# Substitutions in an antibody Fv against a TF-B3 domain-containing protein

Target, a TF-B3 domain-containing protein from Salicaceae: MEQVAMEKALSKSDATNNRMELPMESLRNFPIPDGQNYFEFVAMDTVDRPWEFKVSTRNEGKYKKPWMSGQWGSYAHEKGLKKGDRVKLIMQVEGNGVRSYRITAERNLAMGIWIPVEDFAS

Starting Fv: VH: EVQLVQSGAEVKKPGASVKVSCKASGYTSLILKIHWVRQAPGQGLEWIGYIVPNFDKTTYRRKFQGRVTMTADTSTSTVYMELSSLRSEDTAVYYCARLFFGSGDGGAFDYWGQGTLVTVSS VL: DVQVTQSPSSLSASVGDRVTITCRSSQSVSYGNGINRLSWYLHKPGKAPQLLIYEASTRASGVPDRFSGSGSGTDFTLTISSLQPEDFATYYCQQNDGQTYTFGQGTKVEIK

Computed backbone of the complex, before any changes:
Amino acid sequence: MEQVAMEKALSKSDATNNRMELPMESLRNFPIPDGQNYFEFVAMDTVDRPWEFKVSTRNEGKYKKPWMSGQWGSYAHEKGLKKGDRVKLIMQVEGNGVRSYRITAERNLAMGIWIPVEDFAS
Amino acid sequence: EVQLVQSGAEVKKPGASVKVSCKASGYTSLILKIHWVRQAPGQGLEWIGYIVPNFDKTTYRRKFQGRVTMTADTSTSTVYMELSSLRSEDTAVYYCARLFFGSGDGGAFDYWGQGTLVTVSS
Amino acid sequence: DVQVTQSPSSLSASVGDRVTITCRSSQSVSYGNGINRLSWYLHKPGKAPQLLIYEASTRASGVPDRFSGSGSGTDFTLTISSLQPEDFATYYCQQNDGQTYTFGQGTKVEIK
């Protein structure tokens, strides 16, 4: 079944850097193997283009601070993402237990009306 | 740790087809792109295409469109590349490969199979 | 398709020589984040290609300091500061735009 693995409104830093910070609660949907601090995956966008991402953790005081890198910077640049845009990663667990990811990005047009960012670039 | 193990050498006649397998091990290998690259004797490296196994999504270099088919069997962590209507110039070592990501989004092929020699002779 | 052209196609050199190979792309291989999607490989017959440099200038793990890469946009250079016996091989640059992948035609570095 499909479920939201991560949903976030971007900060300016998220939209302009080579990485974005993940909400801590979403880390469960990116199972980092024992003995390493990252999880690599492909997400398909709304036009079926594949993007390779890496979710990593690091210690910052008493907390792990998760972030997503890999092709994040290129994705954000190509989609023209900016502060306030909403990014979702949608996860589906396949019949063999493998997780499949899709990524969407939307911009608030007005009062809770969200439109795909691709519609603004066209 | 990702490992890519390929099937053994093949000898084929012109007009036949060949199907080369690449078994990936590692818990993240099925959710990443698997590429195919070949080198004919006396020639350079040539990218053929990739498959995203989880989505059965393929992209082929235009030169190979219509002659190449990539498939995956996710239950055995194996991808296949089939090349049809073989000609003598298809004699080459065929590699499967996976991208490595650094801290940015520039990828490079760091994980390679051992290669499979395909010989096409009359 | 992005075209990638190496120069020279071949060269002869002695152990200890400084070797320079250039790679030119028909389009910029940089994206908005400033990362150049250009890598360099060493390839010997009978072996899988070996990654030397990625992101134009970053050495891959385990690659000796004598290998260095430079350049940005469309023009890139691989330098071997002091050629060793194991460095006689064919070198390839490679670009990608995230969707398609292109190797240069190769530069064969030969002894003598």

The site spans the target's strands around Glu40, Val42, Met44, Pro50, Glu52 and Arg99, and a helix carrying Ser74. Heavy-chain loops cover the strands, while CDR-H3 and the light chain meet the helix. Numbering runs sequentially along each chain, without an antibody scheme. All structures and binding effects here are computed predictions, not laboratory measurements.

## Heavy-chain Tyr27Lys/Lys33Leu/Asn54His, light-chain Tyr31His

Prediction // all four substitutions // probably a worse binder than the start.

Initially, heavy-chain Tyr27 rests against target Pro33 and Gln36, heavy-chain Lys33 meets target Pro50 and Glu52, and heavy-chain Asn54 hydrogen-bonds to the target's Arg99 backbone. Light-chain Tyr31 grazes target Ser74. The mutant cannot be placed reliably, and no single substitution can be blamed.

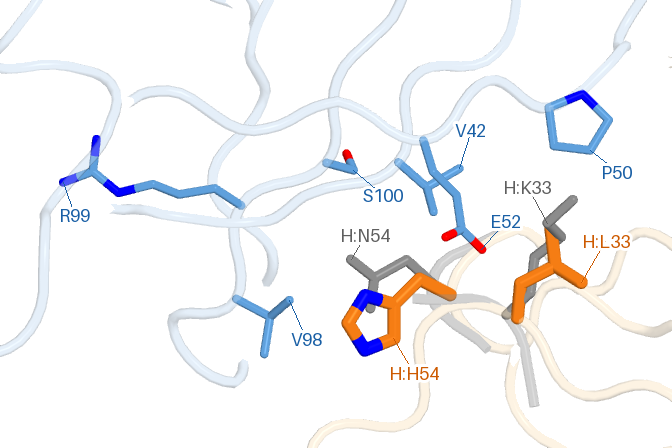
Heavy-chain Lys33Leu/Asn54His, with old side chains gray, new ones orange, and target residues including Pro50, Glu52 and Arg99 blue. Each close-up shows one of several predicted models, with close polar atoms joined by dashes; the text follows the consensus of the predictions, so the two can differ.

## Heavy-chain Asp105Gly

My read on Asp105Gly: probably no real difference in predicted affinity.

Glycine keeps this CDR-H3 position's backbone hydrogen bond to target Gly70 but gives up aspartate's contacts with target Gln71 and Ser74. The side chain appears dispensable here. The start remains the running best.

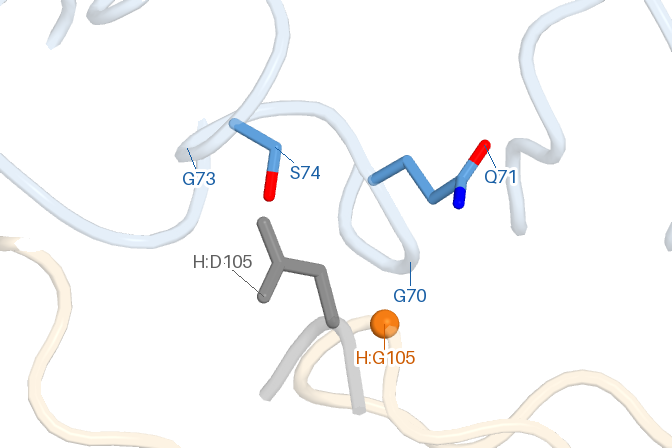
Heavy-chain Asp105Gly beside target Gly70, Gln71 and Ser74.

## Heavy-chain Ile31Trp/Lys57Tyr/Gly104Ala/Asp105Gly

This mutant's affinity is estimated to be close to that of the running best.

Heavy-chain Trp31 finds no stable contact where isoleucine had only marginal ones. Heavy-chain Tyr57 keeps target Met44 and adds Pro50, heavy-chain Ala104 settles against target Asn18, and heavy-chain Gly105 again keeps only its backbone bond. Gains and losses may cancel, and nothing is carried forward.

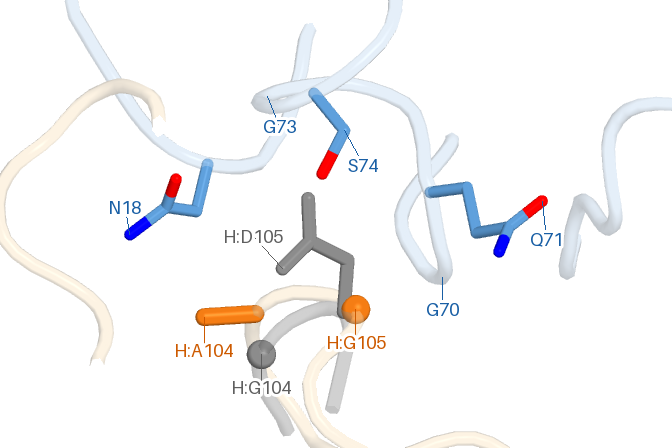
Heavy-chain Gly104Ala/Asp105Gly near target Asn18, Gly70 and Ser74.

## Heavy-chain Lys33Glu

With Lys33Glu introduced, predicted affinity falls sharply.

The CDR-H1 lysine lies against target Pro50 and Glu52, whereas the mutant yields no trustworthy complex. Repulsion between the new carboxylate and target Glu52 is a plausible cause.

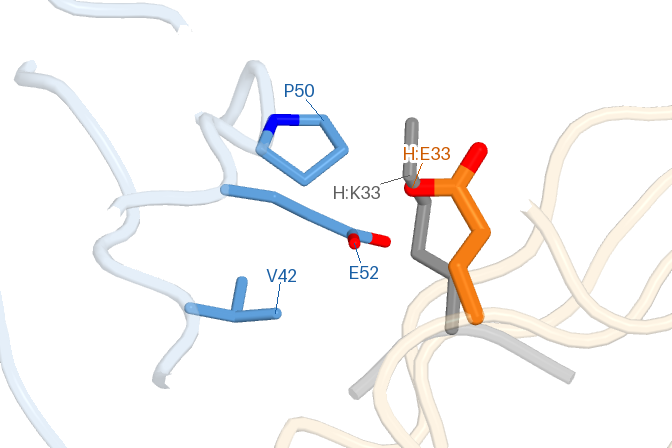
Heavy-chain Lys33Glu near target Val42, Pro50 and Glu52.

## Heavy-chain Asn54Gln

If we introduce Asn54Gln, we can expect tighter binding.

In CDR-H2, glutamine preserves the hydrogen bond to the target's Arg99 backbone and also reaches target Ser100. Neighbouring heavy-chain Phe55 picks up target Val42. An extra methylene may let the same amide sit more comfortably. This mutant becomes the running best.

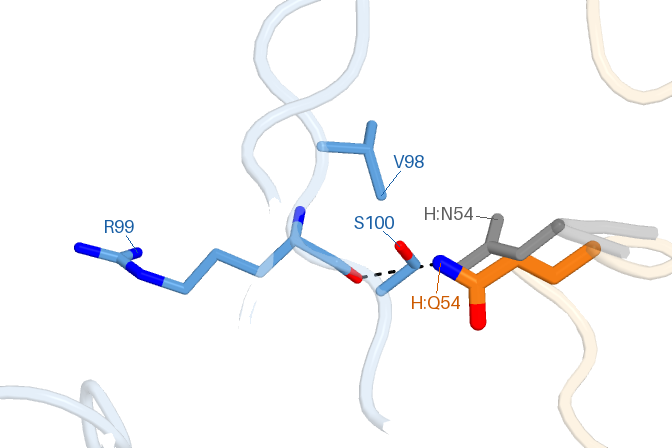
Heavy-chain Asn54Gln beside target Val98, Arg99 and Ser100.

## Heavy-chain Phe55Met

In the Phe55Met mutant, the binder's modelled hold on the target is much weaker.

Phenylalanine covers target Val42, Met44 and Ser100. Methionine keeps the last two, but both it and heavy-chain Leu32 lose target Val42. A broad, rigid ring probably fills this largely hydrophobic patch better than a flexible chain. Phenylalanine stays.

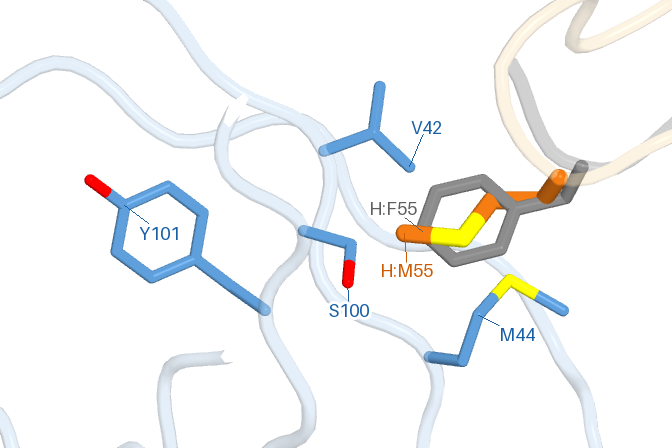
Heavy-chain Phe55Met near target Val42, Met44 and Ser100.

## Light-chain Gly98Gln

Prediction // Gly98Gln // probably a better binder.

The CDR-L3 glycine only brushes target Gln71. Glutamine lies against target Ser74 and hydrogen-bonds to it, suggesting that a longer polar side chain suits this helix. Elsewhere, heavy-chain Lys33 gains a salt bridge to target Glu52. The substitution joins heavy-chain Gln54 in the running best.

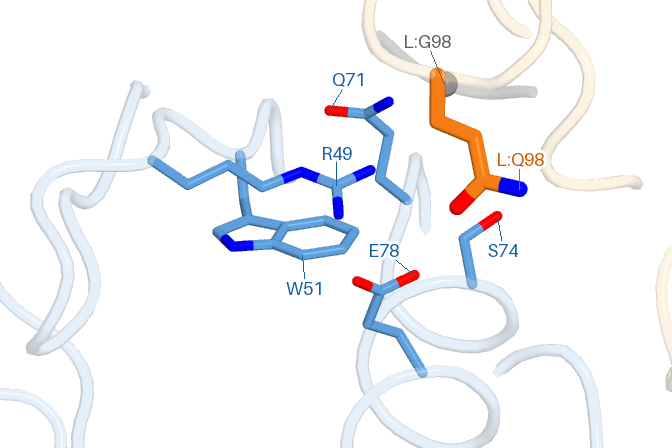
Light-chain Gly98Gln near target Gln71, Ser74 and Glu78.

## Heavy-chain Ile31Leu

My read on Ile31Leu: probably a large loss in predicted affinity.

The CDR-H1 isoleucine has no persistent contact, and leucine merely skims target Val42 and Val98. The heavy-chain Lys33 salt bridge disappears, and target Gly73 trades heavy-chain Asp105 for light-chain Asn33. Altered branching may shift the loop, but these contacts hardly explain so large a drop. The mutant is set aside.

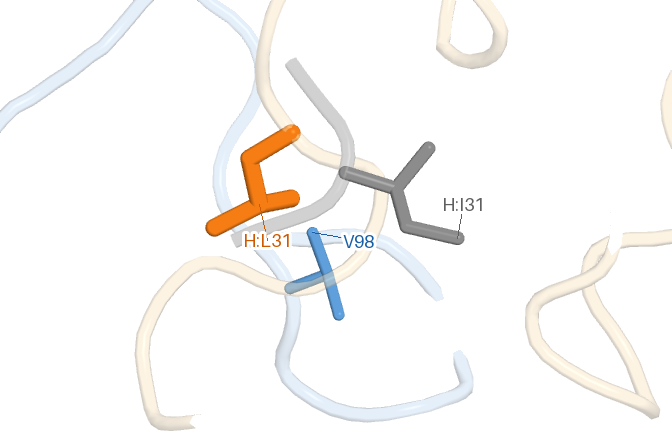
Heavy-chain Ile31Leu near target Val98.

## Heavy-chain Gln54Asn

The Gln54Asn mutant's affinity is estimated to be lower than that of the running best.

The shorter amide loses the bond to the target's Arg99 backbone and only grazes target residues 98 to 100. This agrees with the earlier comparison, although asparagine does make that bond in the starting Fv. Glutamine is retained.

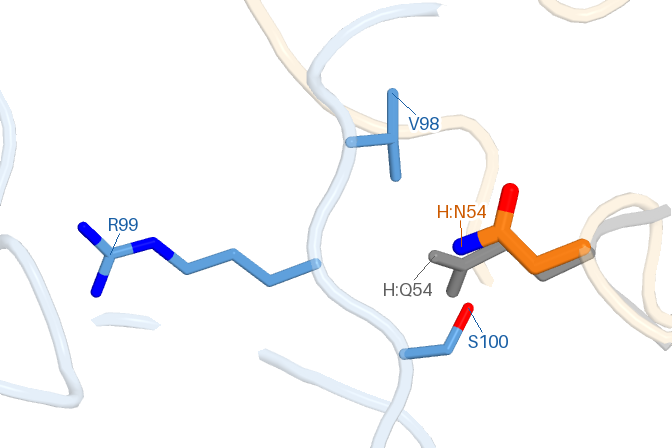
Heavy-chain Gln54Asn beside target Val98, Arg99 and Ser100.

## Heavy-chain Arg98Asn

With Arg98Asn introduced, computed affinity drops steeply.

Arginine at the base of CDR-H3 forms a salt bridge with target Glu40. Asparagine, short and neutral, makes no lasting contact. Target Asn18 also exchanges a hydrogen bond with light-chain Asn33 for contact with light-chain Ile35. The missing charge pair is the likeliest cause, and arginine stays.

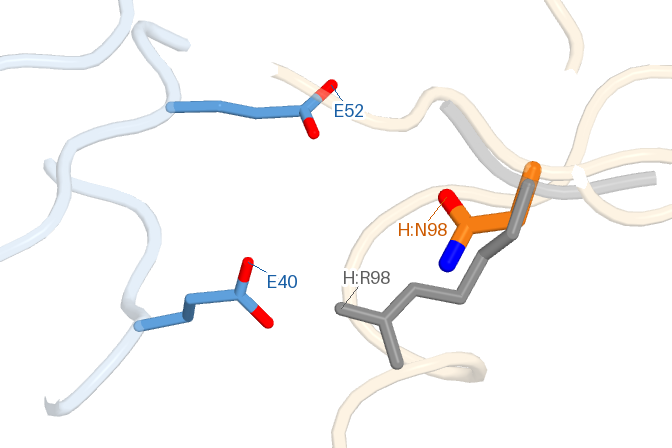
Heavy-chain Arg98Asn near target Glu40 and Glu52.

## Heavy-chain Lys57Phe

If we introduce Lys57Phe, we can expect roughly steady binding.

Both side chains reach target Met44 and Pro50 from CDR-H2. Lysine's hydrogen bond to the target's Asp48 backbone goes, while light-chain Gln98 gains a backbone bond to target Arg49. Nonpolar contact may matter more than charge here. The running best is unchanged.

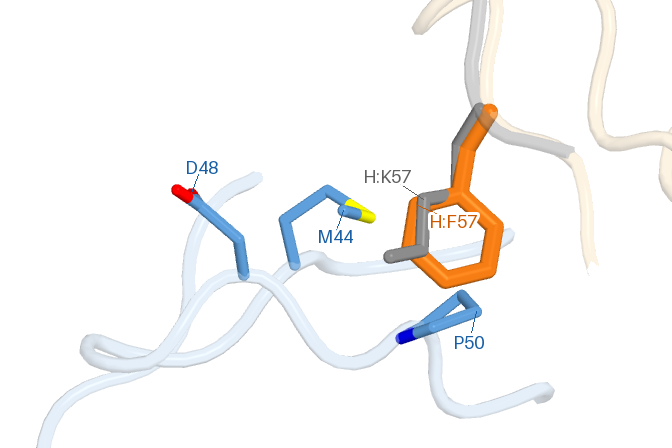
Heavy-chain Lys57Phe near target Met44, Asp48 and Pro50.

## Heavy-chain Gln54Asn/Gly106Tyr, light-chain Gly32Tyr/Gln98Gly

In this mutant, the binder's predicted hold on the target is weaker.

Heavy-chain Asn54 bonds to target Arg99 and Ser100, and heavy-chain Tyr106, like glycine, finds no regular partner. Light-chain Tyr32 engages target Gly73 and His77, but target Ser74 loses its hydrogen bonds to light-chain Gln98 and Arg37. Undoing two favorable substitutions may outweigh the new contacts, though their effects cannot be separated. None is kept.

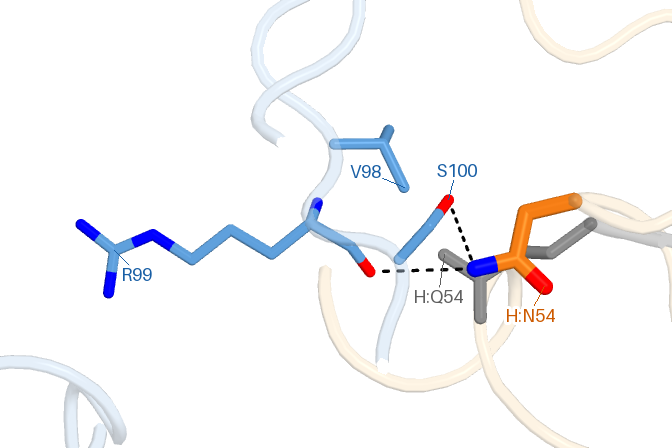
Heavy-chain Gln54Asn with target Val98, Arg99 and Ser100.

## Heavy-chain Phe55Leu/Ser103Leu, light-chain Gly32Met/Gln98Trp

Prediction // all four substitutions // probably a much worse binder.

Heavy-chain Leu55 keeps target Met44 but loses Ser100 and Arg102. Light-chain Trp98 leaves target Ser74 for Arg49, Trp51 and Glu78, and the heavy-chain Lys33 salt bridge breaks. Heavy-chain position 103 and light-chain position 32 remain peripheral. Losing the phenylalanine ring plausibly contributes, given the methionine result. The running best stands.

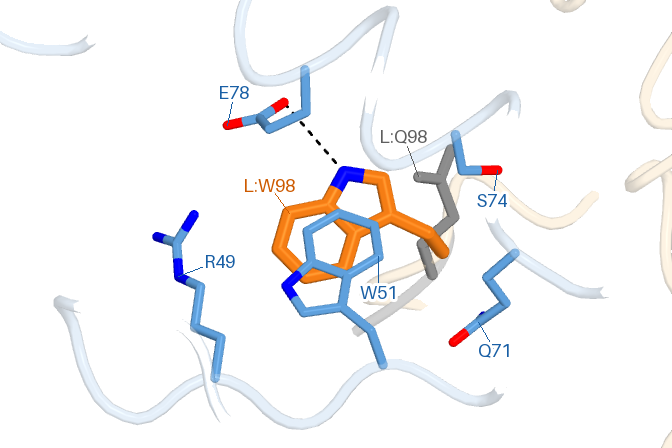
Light-chain Gln98Trp near target Arg49, Trp51, Ser74 and Glu78.

## Heavy-chain Ile31Leu/Val52Ile/Gln54Asn, light-chain Gly32Tyr

My read on this combination: probably a gain in predicted affinity.

Heavy-chain Leu31 now nestles against target Phe39 and Phe41 and pairs backbone to backbone with target Val42. Heavy-chain Ile52 keeps valine's contacts with target Val42 and Pro50. Heavy-chain Asn54 retains the bond to the target's Arg99 backbone, joined by heavy-chain Tyr27. In CDR-L1, where glycine scarcely reached target His77, light-chain Tyr32 lies against it and bonds to the backbone of target Gly73 and Ser74.

Some contacts go, including the heavy-chain Lys33 salt bridge. Two of these substitutions are unfavorable alone, so a shifted pose probably changes what those positions can do. All four are carried forward, with no individual credit.

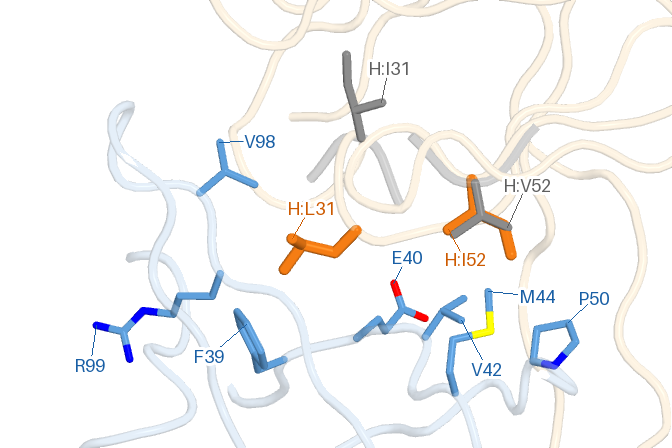
Heavy-chain Ile31Leu/Val52Ile near target Phe39, Val42 and Pro50, with the old binder laid onto the new pose.

## Heavy-chain Asp105Leu

The Asp105Leu mutant's affinity is estimated to be far lower than that of the running best.

Leucine touches target Ser74 but cannot replace aspartate's hydrogen bond. Bonds from light-chain Tyr32 to target Ser74 and from heavy-chain Tyr27 to target Arg99 also vanish, although the heavy-chain Lys33 salt bridge returns. Since glycine is tolerated in the starting Fv, nonpolar bulk at a polar spot may matter more than the missing carboxylate. Aspartate stays.

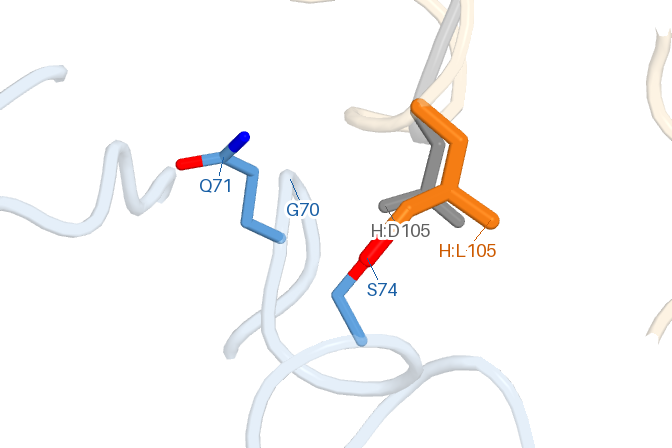
Heavy-chain Asp105Leu beside target Gly70, Gln71 and Ser74.

## The overall best and what the target favors

The best design carries heavy-chain Ile31Leu/Val52Ile and light-chain Gly32Tyr/Gly98Gln, with heavy-chain position 54 back at asparagine. Its interface is confidently modelled, and it is predicted to bind far better than the start.

Final Fv: VH: EVQLVQSGAEVKKPGASVKVSCKASGYTSLLLKIHWVRQAPGQGLEWIGYIIPNFDKTTYRRKFQGRVTMTADTSTSTVYMELSSLRSEDTAVYYCARLFFGSGDGGAFDYWGQGTLVTVSS VL: DVQVTQSPSSLSASVGDRVTITCRSSQSVSYYNGINRLSWYLHKPGKAPQLLIYEASTRASGVPDRFSGSGSGTDFTLTISSLQPEDFATYYCQQNDQQTYTFGQGTKVEIK

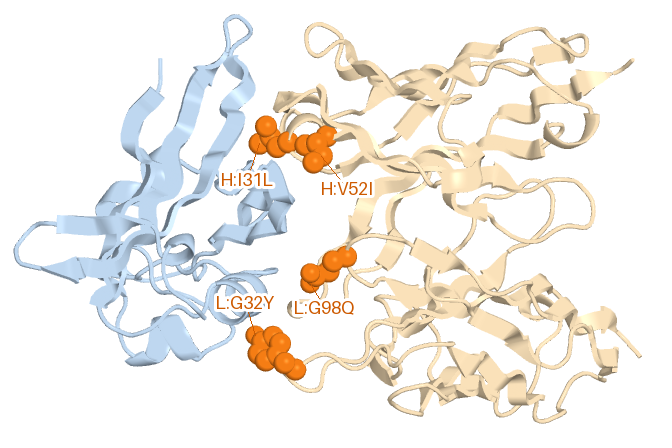
The final complex, with the target pale blue, the binder pale orange and side chains that differ from the start as orange spheres.

On the target's strands, the predictions favor positive side chains facing the glutamates: heavy-chain Arg98 at target Glu40, and heavy-chain Lys33 near target Glu52, with or without a salt bridge. They also favor an aromatic ring at heavy-chain 55 over target Val42 and Met44. Heavy-chain Phe101 makes broad contact but is untested, while heavy-chain 57 accepts lysine or a ring.

Other preferences depend on context. In single substitutions, heavy-chain 31 favors isoleucine and heavy-chain 54 glutamine, yet leucine and asparagine serve well alongside heavy-chain Ile52 and light-chain Tyr32.

Around the target's Ser74 helix, the predictions favor side chains able to hydrogen-bond, as light-chain Tyr31 and Tyr32 and heavy-chain Asp105 do in the final model. Light-chain Gln98 helps when introduced, although its bond is absent from that model. The changes to avoid, all in the heavy chain, are an acid at 33, a short neutral residue at 98, loss of the ring at 55 and nonpolar bulk at 105.